# Shaping a nanobody against a cupin-family protein

The surface this nanobody covers is built mostly from strands and loops, with acidic, basic and nonpolar side chains lying close together. It belongs to a predicted enzyme of the cupin superfamily from Serpentinimonas maccroryi, possibly a single domain of it.

Target sequence: MSEHDLFRFGPLPSGEPELSRPRRDRRIAGLPLRQTWDLLDAPLQGARTFSTGLWRCEVGEWAIAFGPTEREVFTVLEGRCRIRRDDGSHVEAGPGQTIHIPPGFTGSFQVLEAVLKVYVIVE

Starting nanobody: EVQLVESGGGLVQTGDSLRLSCAASGSLEDDAKMAWFRQAPGKQRELVARVKASGRTLYADFAKVRFTISRDTAKQTVYLQMSSLRPEDTAVYYCAVSDSSIRYWGQGTQVTVSS

Backbone model:
């Protein structure tokens, strides 16, 4: 699949995902399995990249720290999650709702009900 | 913390091949990505190739035919096999590791391709 192609994907993932779990030193709750289907991954000008795909995650929570040029927009398709700030406040999303995580963000990703999301990341 | 050590650069002639290596020390996440970037004098640093822990690769257009990225997960080492080198490939080549939104850089290794 070429970055120059027009294509459609979702809402359900297909094929083999990449599997991961949060680093031990970043885990706050649970031991959630994360499944990533990177459907498009493309270089941008300079040292930047663009990616989009589907992602599933079990209930859990881990610390996140976004790089100075890293940005994510994601829409929840199933489940429920919160992006928590360092001050304890949060933004929550369920199905159909979209979250933007800005460059330099620090806090946590909390999965309340197992999530399926579509994401776009520039970094 | 992660430290990266590149090796394999040098002076070669047009048409030669060269293999770059980069070893990472320290703990990497299971989903860590390893990559090569390059920067020619007066130009912006650009991606050459990236490989995910799954083995899936991404190449810049100029690299798709002539360069091959690979990794040895057990050794935490990424390689760049460069073939049919041209003077325009002259640059400092940097190893990078991306780990949960953190990116680590090596100090770079010079590749110079003479006519």
């Amino acid at each position: 699949m070429s970055e120059h192609d027009l294509f459609r994907f979702g809402p359900l993932p297909s094929g083999e995902p990449e599997l991961s779990r949060p680093r031990r030193d970043r885990r706050i709750a649970g031991l959630p399995l994360r499944q990533t289907w990177d459907l498009l991954d493309a270089p941008l000008q300079g040292a930047r990249t663009f990616s989009t795909g589907l992602w599933r995650c079990e209930v859990g929570e881990w610390a996140i720290a976004f790089g100075p040029t890293e940005r994510e927009v994601f829409t929840v398709l199933e489940g429920r999650c919160r992006i928590r700030r360092d001050d304890g406040s949060h933004v929550e999303a369920g199905p159909g709702q979209t979250i933007h995580i800005p460059p330099g963000f620090t806090g946590s990703f909390q999965v309340l009900e197992a999530v399926l999301k579509v994401y776009v990341i520039v970094e | 913390e992660v430290q990266l050590v590149e090796s394999g650069g040098g002076l070669v002639q047009t048409g030669d091949s060269l293999r770059l290596s980069c070893a990472a020390s320290g703990s990497l996440e299971d989903d860590a990505k390893m990559a090569w970037f390059r920067q020619a004098p007066g130009k912006q640093r650009e991606l050459v190739a990236r490989v995910k822990a799954s083995g899936r690769t991404l190449y810049a257009d100029f690299a798709k035919v002539r360069f091959t990225i690979s990794r040895d997960t057990a050794k935490q080492t990424v390689y760049l096999q460069m073939s049919s080198l041209r003077p325009e490939d002259t640059a400092v080549y940097y190893c990078a590791v991306s780990d949960s939104s953190i990116r680590y850089w090596g100090q770079g290794t010079q590749v110079t391709v003479s006519s």

Structures and outcomes alike are computed rather than measured, with each effect judged by comparing modelled interfaces. Numbering runs sequentially along each chain, not by an antibody scheme. Every substitution is in the binder and is made on the best design so far.

## Round 1

What happens with Asp31Leu in CDR1 and Lys52Tyr in CDR2?

Result: The design ranks worse and is set aside. Asp31 had formed a salt bridge with target Arg34, and Lys52 with target Asp38 and Asp41. Losing both charges may explain why the model cannot place the variant reliably.

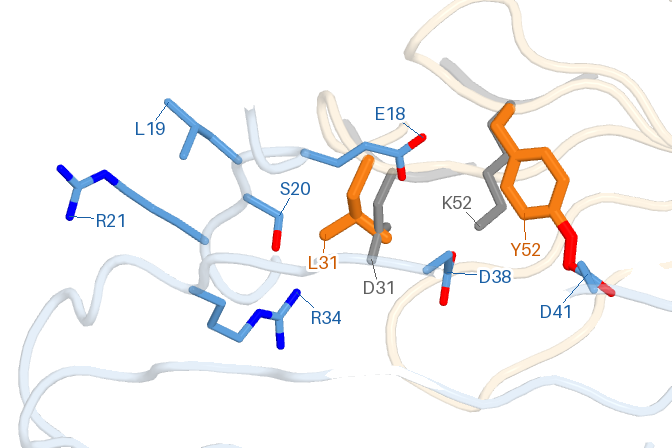
Asp31Leu and Lys52Tyr near target Arg34, Asp38 and Asp41, with old side chains gray, new ones orange and target residues blue. Here and below, any dashes link polar atoms that lie close in one sampled model; the discussion ignores those that don't recur across predictions.

## Round 2

How does Ile102Phe in CDR3 fare?

Result: Predicted affinity is about level, so Ile102 stays. Isoleucine only grazes target Arg26, while the ring rests against Arg26 and Ala65. Binder Ser101 takes over Ser100's hydrogen bond to Arg26 but leaves target Phe66, perhaps offsetting the gain.

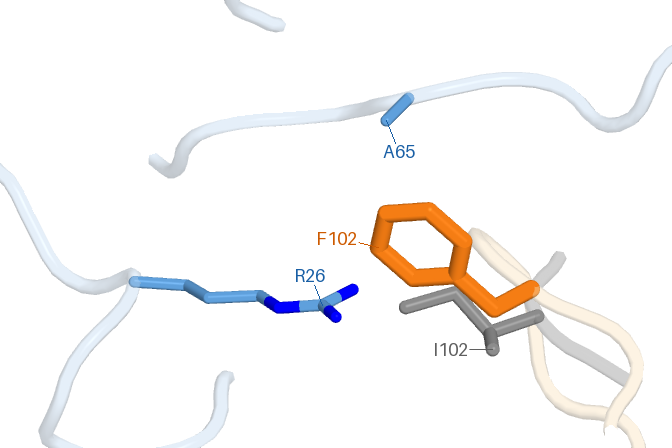
Ile102Phe with target Arg26 and Ala65.

## Round 3

What do Lys52Arg in CDR2 and Ser98Lys in CDR3 do together?

Result: Predicted affinity rises, and both are carried forward. Arg52 keeps the salt bridges to target Asp38 and Asp41, and its broad guanidinium group also reaches Glu18. Lys98 pairs with target Glu70 and Glu123, where serine had no lasting contact. Both suit these acidic patches, though their contributions cannot be separated.

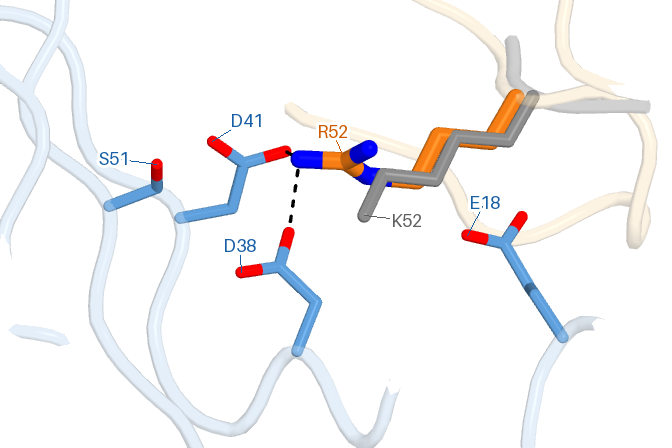
Lys52Arg with target Glu18, Asp38 and Asp41.

## Round 4

What follows from Arg52Ser and Arg56Tyr, both in CDR2?

Result: The pair is expected to hurt and is dropped. Arg52's salt bridges and Arg56's hydrogen bond to the backbone of target Asp38 are both at stake, and no dependable complex emerges. Stripping positive charge beside an acidic patch is a plausible cause.

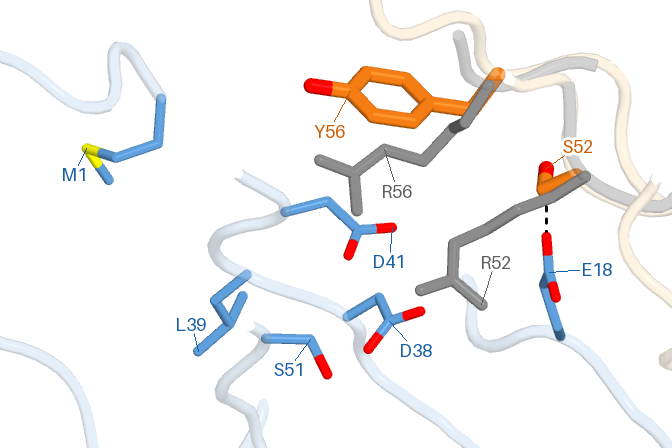
Arg52Ser and Arg56Tyr near target Glu18, Asp38 and Asp41.

## Round 5

Does Ala53Lys in CDR2 change anything?

Result: The ranking holds roughly steady, and Ala53 remains. Alanine just brushes target Glu18, and lysine finds no lasting partner. Being near an acidic patch apparently does not guarantee a salt bridge.

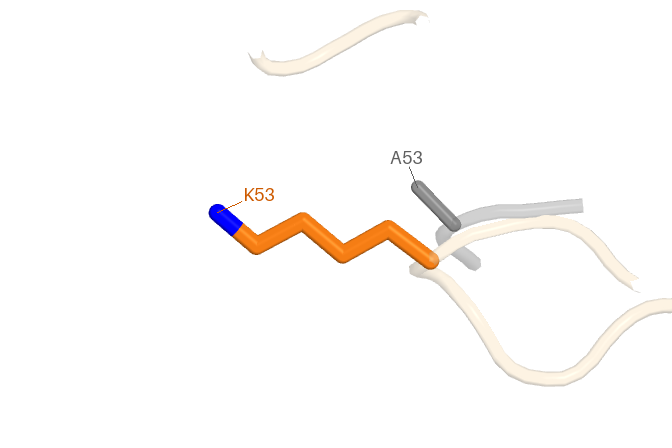
Ala53Lys, with no target residue close enough to be drawn.

## Round 6

What comes of Lys33Pro in CDR1 with Ser101Gly in CDR3?

Result: Predicted affinity hardly moves, and neither is kept. Proline gives up Lys33's salt bridge to target Glu123, while glycine loses Ser101's hydrogen bond to the backbone of target Ala65. Binder Ser100 now leans on target Arg26. Neither lost bond looks indispensable here.

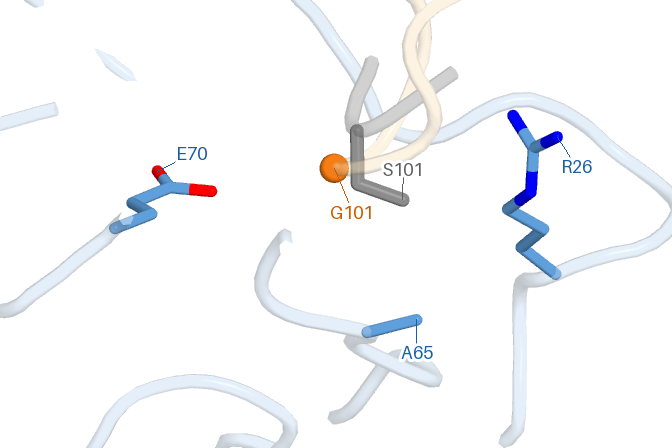
Ser101Gly with target Arg26, Ala65 and Glu70.

## Round 7

How do Arg52Pro in CDR2 and Ser100Thr in CDR3 compare?

Result: This variant ranks worse and is discarded. Its position on the target is uncertain. Ser100 had only skimmed target Arg26, so proline is the likelier culprit: it cannot replace Arg52's salt bridges and may distort the loop.

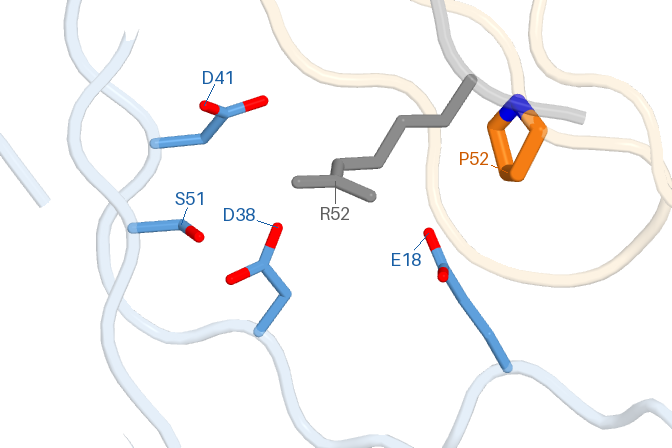
Arg52Pro near target Glu18, Asp38 and Asp41.

## Round 8

What is the effect of Arg52Tyr and Leu58Gly in CDR2?

Result: Predicted affinity falls, so both are rejected. Tyrosine removes the charge facing the target's acidic cluster, and glycine removes the side chain lying against target Asp41, Ala42 and Pro43. Either loss could explain why no convincing complex is modelled.

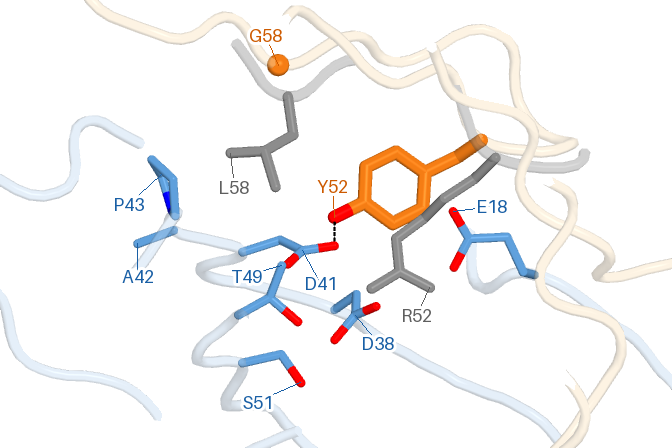
Arg52Tyr and Leu58Gly near target Asp38, Asp41, Ala42 and Pro43.

## Round 9

Where do Ser100Gly and Ser101Thr in CDR3 lead?

Result: The design ranks better and becomes the best design so far. Gly100, like serine, only grazes target Arg26. Thr101 retains the hydrogen bond to the backbone of target Ala65 and sits against Phe66. Its extra methyl group may improve the fit while glycine eases the turn, but neither is tested alone.

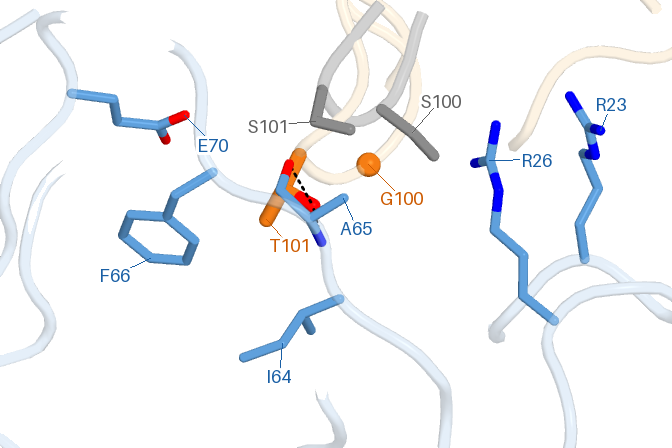
Ser100Gly and Ser101Thr with target Arg26, Ala65 and Phe66.

## Round 10

What about Arg52His and Leu58Phe in CDR2?

Result: Predicted affinity falls sharply, and the pair is dropped. Histidine trades Arg52's salt bridges for hydrogen bonds to target Glu18 and Asp41. Phe58 still meets Asp41 but loses Ala42 and Pro43, suggesting that a ring fits poorly there. A new salt bridge from binder Lys33 to target Asp38 does not compensate.

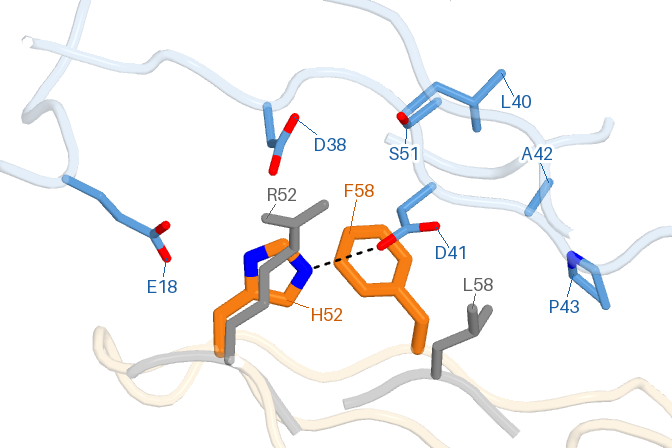
Arg52His and Leu58Phe with target Glu18, Asp41, Ala42 and Pro43.

## Round 11

How does the design respond to Lys98Ser and Asp99Gly in CDR3?

Result: These substitutions are expected to hurt and are not retained. Lys98's salt bridges to target Glu70 and Glu123 disappear, as do Asp99's to target Arg23 and Arg26. CDR1 picks up salt bridges elsewhere, but apparently cannot replace this matched pair of charges.

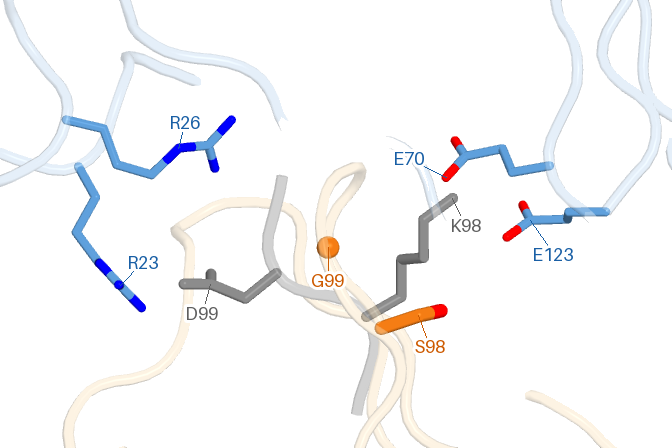
Lys98Ser and Asp99Gly with target Arg23, Arg26, Glu70 and Glu123.

## Round 12

What do Asp31Thr in CDR1 and Thr101Leu in CDR3 bring?

Result: The variant ranks far worse and is set aside. Asp31 had hydrogen-bonded to target Ser20, and Thr101 to the backbone of target Ala65; now the binder has no trustworthy placement. Since glycine was tolerated at 101, leucine's bulk may matter more than the missing hydroxyl, though Thr31 could also be responsible.

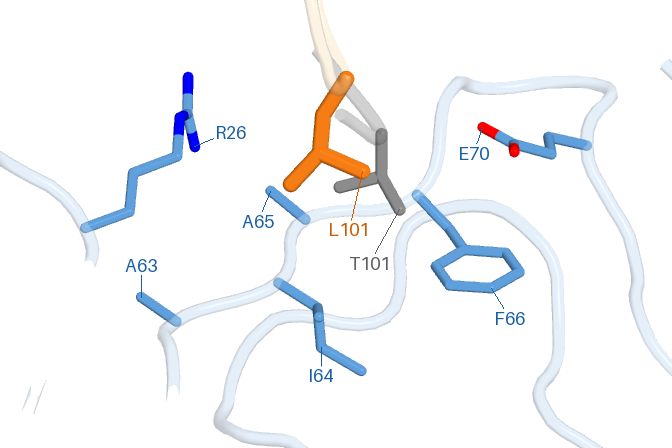
Thr101Leu near target Ile64, Ala65 and Phe66.

## Round 13

What does Glu29Leu in CDR1 do on its own?

Result: Predicted affinity falls, so Glu29 stays. Glutamate forms salt bridges with target Arg26 and Arg34, hydrogen-bonds to the backbone of Arg23 and lies against Pro22 and Arg23. Leucine merely rests on Arg23. This basic patch seems to favor a carboxylate over nonpolar bulk.

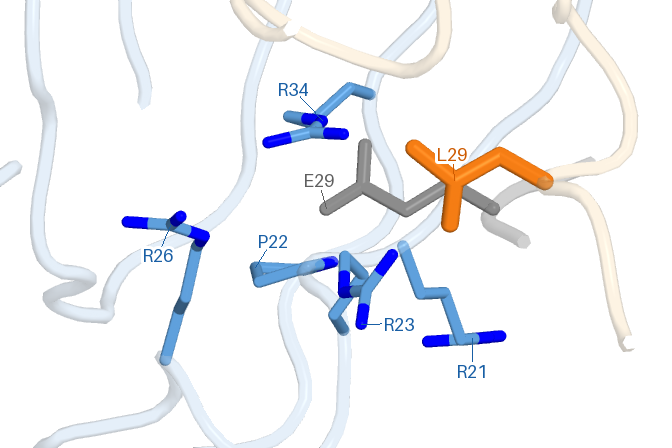
Glu29Leu with target Pro22, Arg23, Arg26 and Arg34.

## Round 14

How do Ser54Asn and Leu58Asn in CDR2 turn out?

Result: The design ranks far worse, and neither is kept. Asn54 touches target Glu18 without serine's hydrogen bond. Asn58 meets target Asp41 but not Ala42 or Pro43, nonpolar residues that probably suit leucine better than an amide.

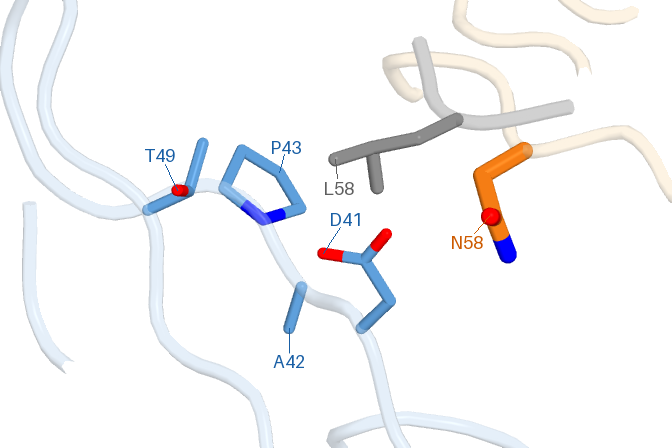
Leu58Asn with target Asp41, Ala42 and Pro43.

## Round 15

And Leu58Val alone, in CDR2?

Result: This substitution is expected to hurt, and Leu58 remains. Valine touches the same target residues, Asp41, Ala42 and Pro43, so the contacts do not explain the drop. The shorter side chain may fill the space less snugly.

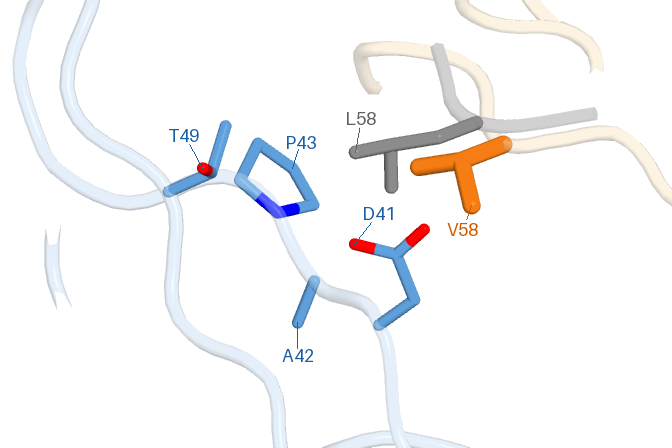
Leu58Val with target Asp41, Ala42 and Pro43.

## Round 16

What happens when Ser27Gln in CDR1 accompanies Arg52His in CDR2?

Result: Predicted affinity is about unchanged, and the pair is not adopted. His52 offers only a hydrogen bond to target Asp41, but binder Arg56 forms a salt bridge there. Gln27's backbone hydrogen-bonds to target Arg23, which serine had just brushed. These gains may cover for Arg52, and they suggest that Phe58 bore much of the loss in round 10.

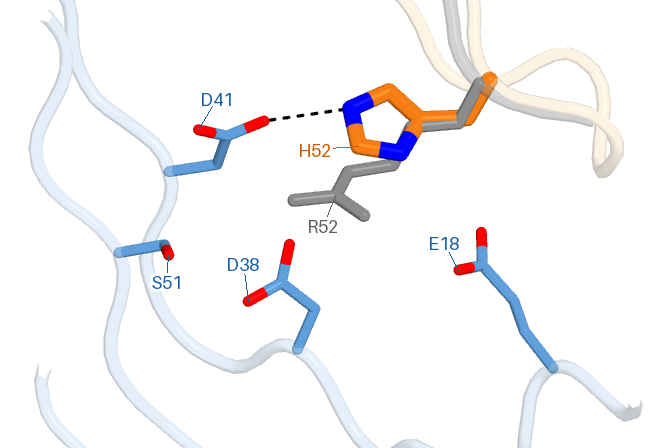
Arg52His with target Glu18, Asp38 and Asp41.

## Round 17

How does Ile102Phe in CDR3 fare on the present design?

Result: Predicted affinity rises sharply, and Phe102 is kept. Isoleucine had skimmed target Arg26 and Ala65, whereas the ring settles against Arg26, Ala63, Ile64 and Ala65. The same substitution made little difference in round 2. The changes adopted since, perhaps neighboring Gly100 and Thr101, may position the ring more favorably.

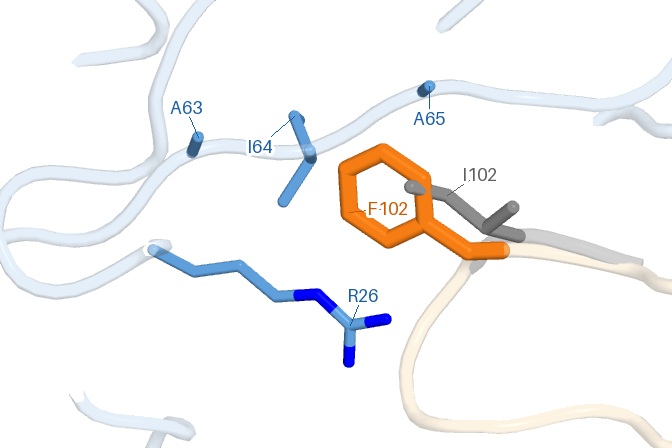
Ile102Phe with target Arg26, Ala63, Ile64 and Ala65.

## The overall best design

The round 17 design carries Lys52Arg, Ser98Lys, Ser100Gly, Ser101Thr and Ile102Phe. It ranks far better than the start, and its interface is predicted with confidence.

Final sequence: EVQLVESGGGLVQTGDSLRLSCAASGSLEDDAKMAWFRQAPGKQRELVARVRASGRTLYADFAKVRFTISRDTAKQTVYLQMSSLRPEDTAVYYCAVKDGTFRYWGQGTQVTVSS

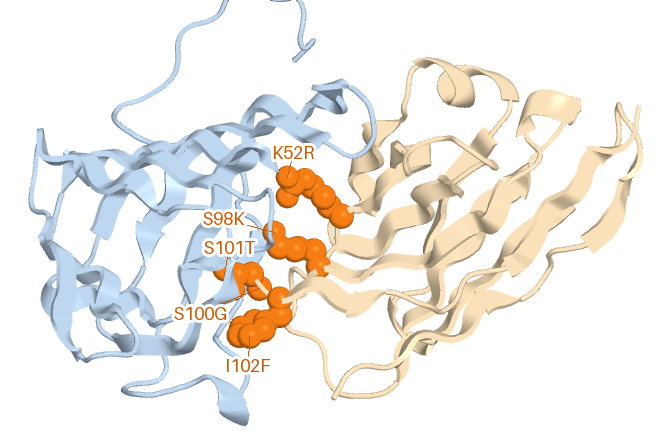
The whole final complex, with the target pale blue, the binder pale orange and side chains that differ from the start as orange spheres.

## What this target wants from a binder

The predictions favor charges matched patch by patch. Binder Glu29 and Asp99 face the basic region around target Arg23, Arg26 and Arg34. Binder Lys98 pairs with target Glu70 and Glu123, and binder Arg52 with target Glu18, Asp38 and Asp41, supported by binder Arg50 and Arg56. Histidine can serve at 52 in one setting. Of these positions, only 29 is tested alone.

They also favor closely fitted nonpolar contacts: leucine at 58 against target Ala42 and Pro43, and phenylalanine at 102 against target Arg26 and Ala63 to Ala65, in a loop carrying Gly100 and Thr101.

Avoid leucine at 29 and valine at 58, each predicted to hurt by itself. Paired substitutions also caution against glycine, asparagine or phenylalanine at 58; tyrosine, serine or proline at 52; leucine at 101; replacing Asp31 or Ser54; and removing the charges at 98 and 99 together.